Client: The target is inorganic diphosphatase from Streptomyces.

Target sequence: MPRIKVEVESTIGSSIGRHGGPESTEHDAPSRAGGWPVGEGCAQDTLGEDGRSVRTMVLMQDPARPGDEVSAWPVAVLHLSDGRLDLDEVVCVAEAEPFVDLVDLADLGRWHAEPAAWAAALGRLSPGSTCQVMGCGSRKEADRLVADAQHTYLQLTGCMD

Starting nanobody: EVQLVESGGGLVQPGGSLRLSCAASGFISSILAMAWYRQAPGKGRELVAGIANGVLTEYADSVKGRFTISRDNAKNTLYLQMNSLRPEDTAVYYCAAGETSNLREKYLDHWGQGTLVTVSS

Predicted structure:
Amino acid sequence: MPRIKVEVESTIGSSIGRHGGPESTEHDAPSRAGGWPVGEGCAQDTLGEDGRSVRTMVLMQDPARPGDEVSAWPVAVLHLSDGRLDLDEVVCVAEAEPFVDLVDLADLGRWHAEPAAWAAALGRLSPGSTCQVMGCGSRKEADRLVADAQHTYLQLTGCMD
Amino acid sequence: EVQLVESGGGLVQPGGSLRLSCAASGFISSILAMAWYRQAPGKGRELVAGIANGVLTEYADSVKGRFTISRDNAKNTLYLQMNSLRPEDTAVYYCAAGETSNLREKYLDHWGQGTLVTVSS
Repeated sequence: MPRIKVEVESTIGSSIGRHGGPESTEHDAPSRAGGWPVGEGCAQDTLGEDGRSVRTMVLMQDPARPGDEVSAWPVAVLHLSDGRLDLDEVVCVAEAEPFVDLVDLADLGRWHAEPAAWAAALGRLSPGSTCQVMGCGSRKEADRLVADAQHTYLQLTGCMD
Repeated sequence: EVQLVESGGGLVQPGGSLRLSCAASGFISSILAMAWYRQAPGKGRELVAGIANGVLTEYADSVKGRFTISRDNAKNTLYLQMNSLRPEDTAVYYCAAGETSNLREKYLDHWGQGTLVTVSS
């Protein structure tokens, strides 16, 4: 399965746990004790239906700095709306041993059966957020969304050859 | 093709209850999202409740706590239990389905004919 390149804009914490790891130090990173860091950013060389690069979250073993490039593969897609802005956000995992068994939407369901709950565990849906989950998709749908956006990007930049 | 047939609409007093059903038939193995939308006179369609990938349930804020969506996979039937009905719930209710997990209207390609719900004294 093809990996994608994610440009990380920020790293946040999650409650997707390492479950009592020996971590005792961190600096300004938003990762919580017992939770894996999550990179927020976009998939490189993509253009979505909204005219922007495809938004991504990437579950990572180590925090990334703004501008870092992370190789990851899609696992799912979240369809979000706040009543004014519709967003599709691709959930990815970095290639790392803790994540080898996270390959599709069903594996996120092991954390929480409801998509809003595992999205919140990833740090996406803050308490008090007006953002609502308007659906969630499998890896197959996430891969298709990214591939379509890559194709659109290439058509507009003339880099099809 | 997918066919969707709604039933269960009618006239009810404020505070009353109704249960809408949507029977799905045809090539339904590709359906990843099902939803109830409603349209009041002179208004656009709005999402009432939806199920994506068989597990996500989502509700409009105006119906949370009063309406419950459910699906009987053996019967391929989507339900909407509507409790504590209010006059502002008066609308034509549509069952919709799509081949993606997206509950937004533009991604739902299959629509029923609608069933009228009128809430009035």

Consultant: Every structure and binding effect discussed here is computed rather than measured.

Client: Numbering each chain sequentially, the first step is S101Q in the binder's CDR3. What happens?

Consultant: S101 has no assignable contacts, since the starting design cannot be placed reliably on the target. The predicted effect is negative, and glutamine leaves the placement unresolved.

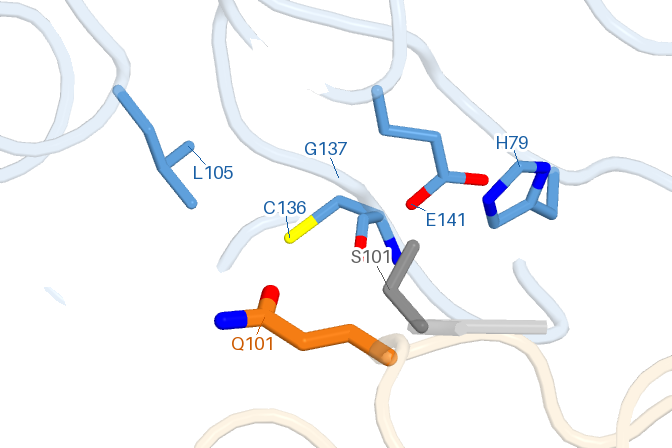
S101Q, with the old side chain gray, the new one orange, and target H79, C136 and E141 blue. The close-ups each come from a single predicted structure, whose polar contacts are dashed; the text goes by what most predictions agree on, which may be fewer bonds.

Client: What about an aromatic ring there, S101Y?

Consultant: Tyrosine underperforms serine in silico, with no dependable contacts to explain why.

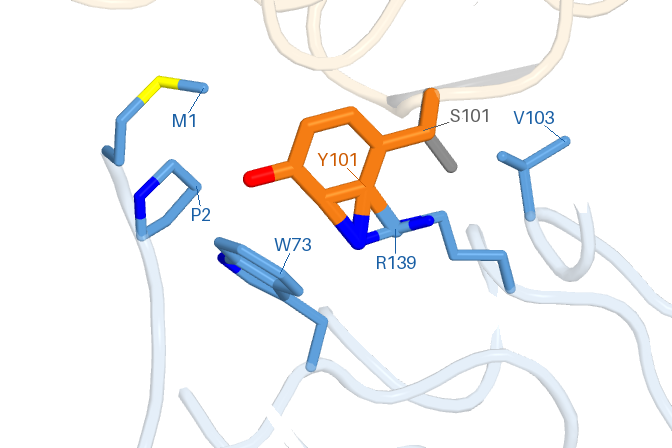
S101Y with target W73, V103 and R139, the old binder overlaid on the new pose.

Client: And L32T in CDR1, with L103R and Y107I in CDR3?

Consultant: The original residues have no established partners. Together the mutations give a predicted loss, which cannot be pinned on any one of them.

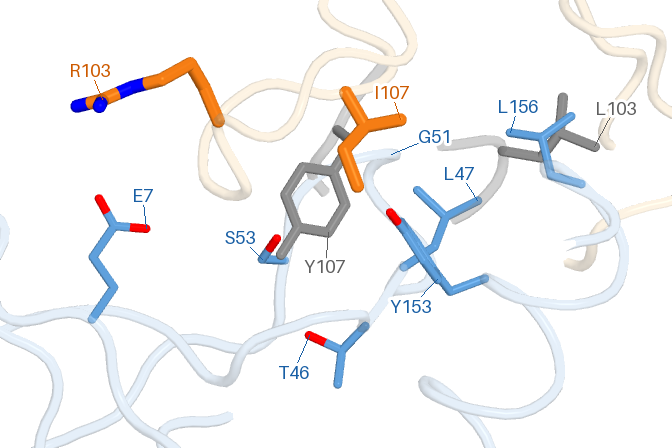
L103R and Y107I with target E7, L47 and Y153, the old binder overlaid on the new pose.

Client: How does a positive charge, S101K, compare?

Consultant: Replacing serine with lysine is expected to reduce affinity. The binding geometry remains uncertain.

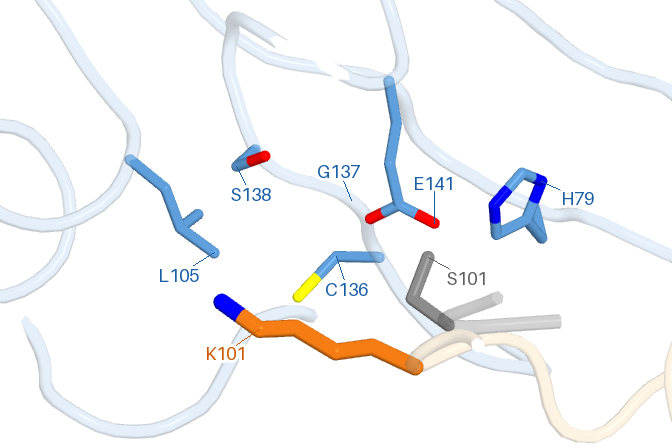
S101K with target H79, C136 and E141.

Client: What of E58D and Y59F in CDR2, plus Y107P?

Consultant: These positions also lack trustworthy contacts. The combination is predicted to be damaging, for no visible reason, so the starting sequence remains the baseline.

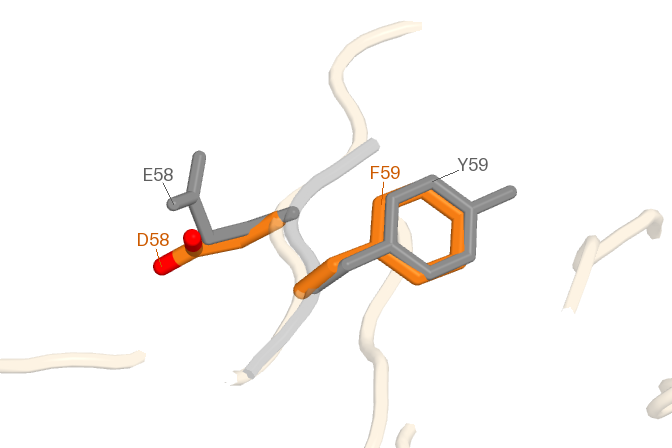
E58D and Y59F, the old binder overlaid on the new pose, with no target residue close enough to draw.

Client: And a negative charge, S101D?

Consultant: Exchanging serine's hydroxyl for a carboxylate brings a predicted loss, still without a credible binding mode.

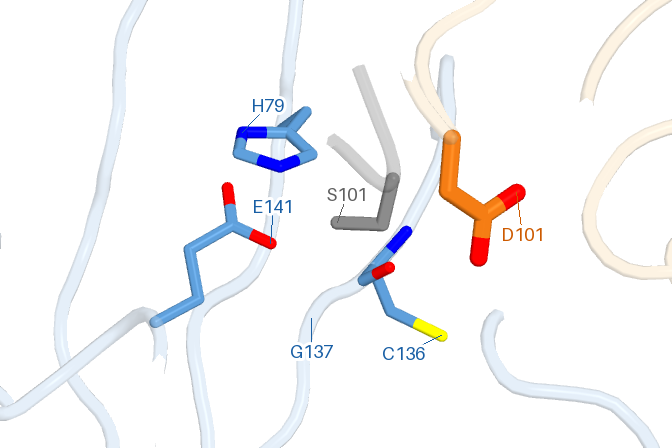
S101D with target H79, C136 and E141.

Client: What if S101G removes the side chain?

Consultant: The predicted gain over serine is large, and this becomes the baseline. The binder now has a defined pose, in which the backbone of G101 hydrogen-bonds to target E141 and to the backbone of target C136, a strand residue. Glycine probably permits a close approach or a loop shape that side chains hinder.

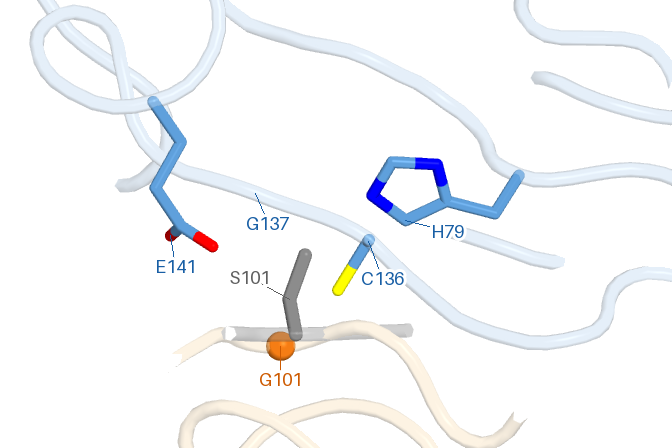
S101G with target C136, G137 and E141.

Client: From there, what does G101M do?

Consultant: It replaces the glycine bonded to target C136 and E141. The predicted effect is strongly negative, and the pose becomes unreliable again, consistent with little room for a side chain.

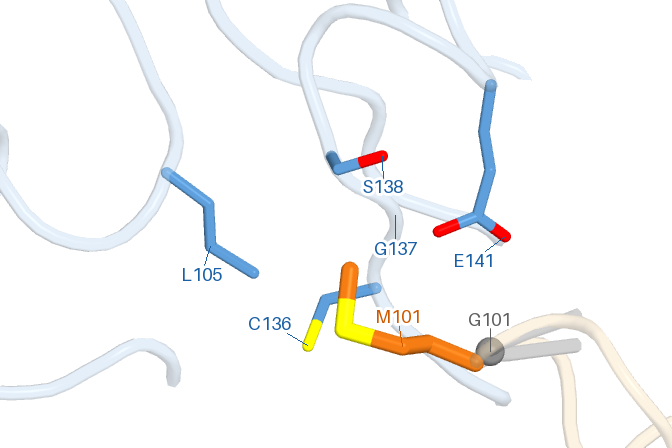
G101M overlaid on the earlier pose, with target C136, G137 and E141.

Client: How about its CDR3 neighbour, T100K?

Consultant: T100 only grazes target E141. Lysine underperforms in silico and finds no lasting partner, despite that nearby acid. New contacts appear with target C136, S81 and D86, but binder G101 loses its bond to target E141, and binder L103 leaves target G135. A shifted CDR3 may cost more than it gains.

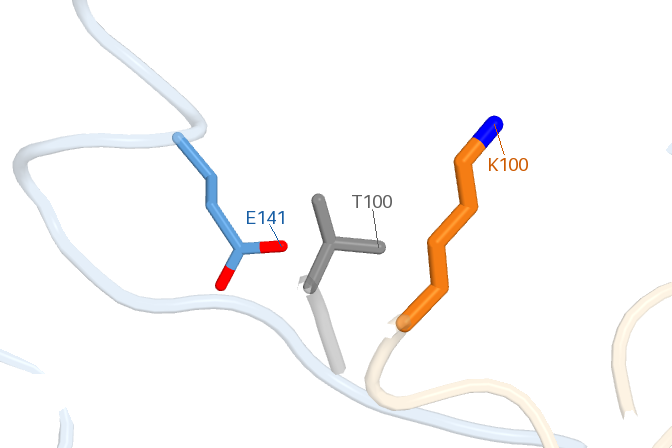
T100K with target E141.

Client: What about G101A with R104K, both in CDR3?

Consultant: G101 bonds to target C136 and E141. R104 forms salt bridges with target D86 and D88, bonds to the backbone of target L80, and lies against target M134. The pair is expected to reduce affinity sharply, and no reliable pose survives. Alanine may crowd the loop, and lysine cannot reproduce arginine's spread of hydrogen bonds, but their effects are not separated.

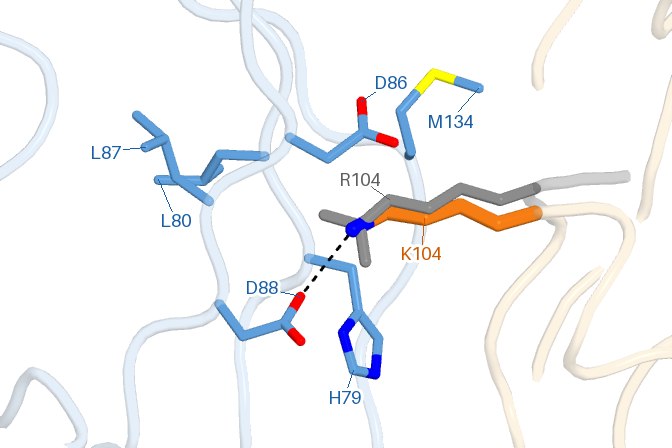
R104K with target L80, D86 and D88.

Client: And L56Y in CDR2 with G98A in CDR3?

Consultant: L56 rests on target P115, V133, G135 and C136, while G98 has no stable target contact. This step outperforms the baseline in silico, and both mutations carry forward. Y56 keeps the same partners, and binder R104 adds a hydrogen bond to target H79. The ring may cover this largely nonpolar patch better, or alanine may stiffen CDR3.

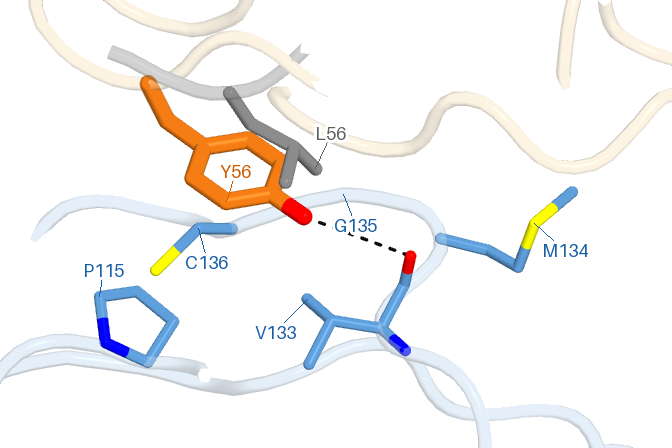
L56Y with target P115, V133, G135 and C136.

Client: What do V55I and E58Y do in CDR2?

Consultant: V55 touches target L105, on a helix, and E58 skims target Q132 and V133. The pair is predicted to be tolerated, leaving the baseline unchanged. I55 reaches target L105 and A106, and Y58 meets target M134, but binder L32 loses contact with target E141. These changes may cancel.

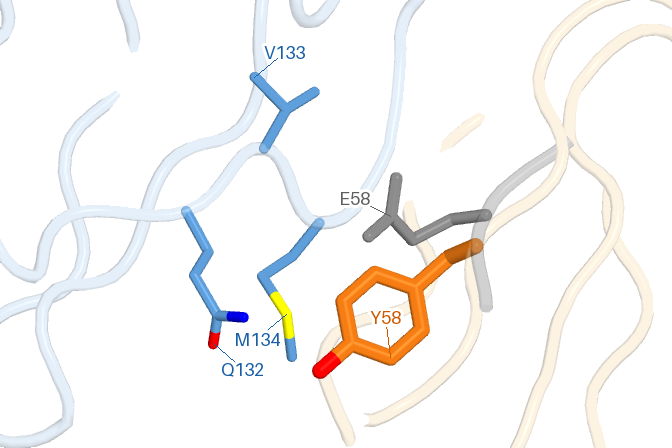
E58Y with target Q132, V133 and M134.

Client: How about A52S and N53S in CDR2, with E105L in CDR3?

Consultant: A52 brushes target C136. N53 leans on target L105 and hydrogen-bonds to target E141 and the C136 backbone. Binder E105 has no persistent target partner. The result is a predicted loss. Both serines bond to the target's C136 backbone, and S52 touches target G135, but S53 lacks asparagine's other contacts and binder L32 leaves target E141. Those losses or the new leucine could be responsible.

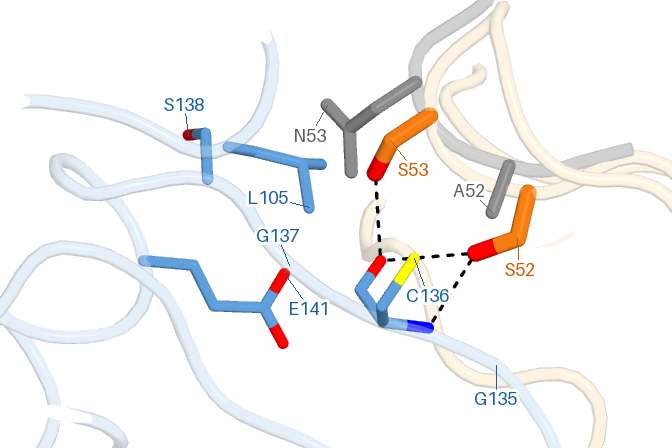
N53S and A52S with target L105, G135, C136 and E141.

Client: And A52S paired with E58Y?

Consultant: A52 and E58 make only glancing contact with the target strand spanning Q132 to C136. The predicted effect is neutral, so neither is kept. S52 again engages target G135 and C136, Y58 meets target M134, and binder T100 settles against target E141. Perhaps offsetting this, binder L32 and N53 lose target E141, and binder Y56 loses target C136.

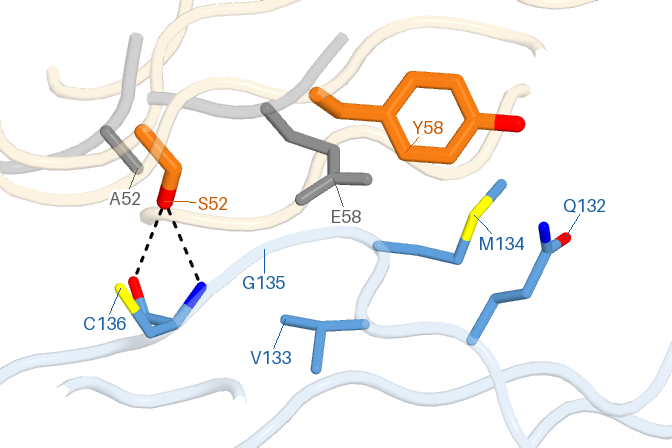
E58Y and A52S with target M134, G135 and C136.

Client: What does V55I do alone?

Consultant: Valine sits against target L105. Isoleucine is predicted to be tolerated, and the baseline stays. Although larger, I55 holds no steady contact here, suggesting that its reach depends on neighbouring residues.

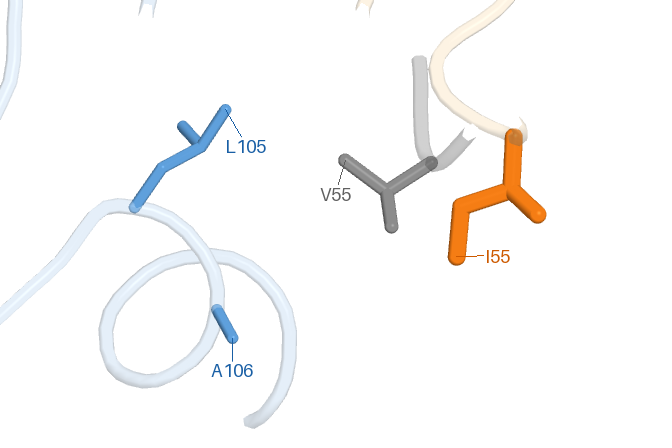
V55I with target L105 and A106.

Client: What about R104Y?

Consultant: R104 engages target H79, L80, D86, D88 and M134. Tyrosine is predicted to be severely damaging. It still lies against D86 and M134, but loses the D88 salt bridge and the hydrogen bonds to H79 and L80. A new bond from binder Y107 to target D86 does not compensate. This acidic site probably needs arginine's charge and multiple donors.

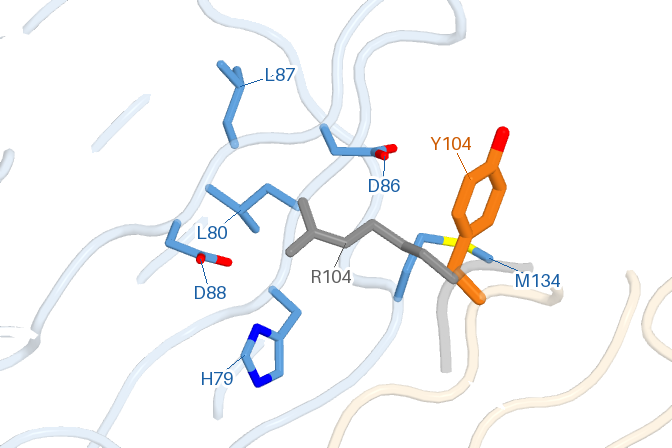
R104Y with target H79, D86, D88 and M134.

Client: And A52S, N53S and V55I together?

Consultant: A52 grazes target C136, N53 contacts target L105, C136 and E141, and V55 touches target L105. The predicted effect is positive, and all three are kept. Both serines bond to the target's C136 backbone, S52 meets target G135, and I55 covers target L105 and A106. S53 gives up asparagine's other contacts, while binder T100 replaces binder L32 against target E141.

The serines make the same contacts in the underperforming E105L combination, so those contacts alone cannot explain the gain. They may help position I55, and retaining binder E105 may also matter.

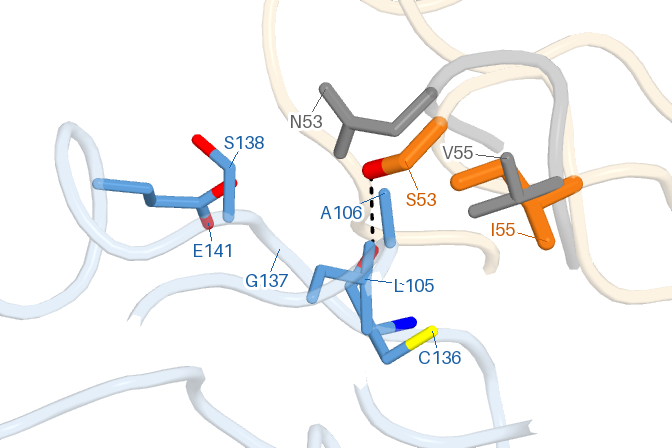
N53S and V55I with target L105, A106, C136 and E141.

Client: Which design is best overall?

Consultant: The one carrying A52S, N53S, V55I, L56Y, G98A and S101G. It far outperforms the start in silico and has a confidently modelled interface.

Final sequence: EVQLVESGGGLVQPGGSLRLSCAASGFISSILAMAWYRQAPGKGRELVAGISSGIYTEYADSVKGRFTISRDNAKNTLYLQMNSLRPEDTAVYYCAAAETGNLREKYLDHWGQGTLVTVSS

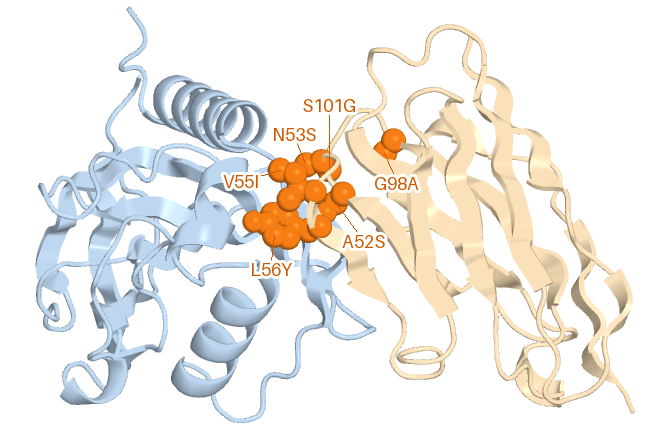
The whole final complex, target pale blue and binder pale orange, with side chains that differ from the start as orange spheres.

Client: What does this target want from a binder?

Consultant: The predictions favor close backbone pairing along the target's M134 to C136 strand. Binder G101 pairs with target C136, and binder L103 with target M134, which framework L47 also touches. They also favor arginine at binder 104, bridging target D86 and D88 and bonding to target H79 and L80. Binder N102 adds a hydrogen bond to H79, and binder K106 a salt bridge to D86.

In CDR2, the favored combination has small hydroxyl side chains at 52 and 53 beside the target's C136 backbone, a branched hydrophobe at 55 against target L105 and A106, and tyrosine at 56 against target L105, E114, P115 and C136. Support for these comes from grouped mutations.

The predictions argue against a side chain at binder 101, lysine at 100, or replacing arginine at 104. Extra contact alone, as with tyrosine at binder 58, need not bring a predicted gain.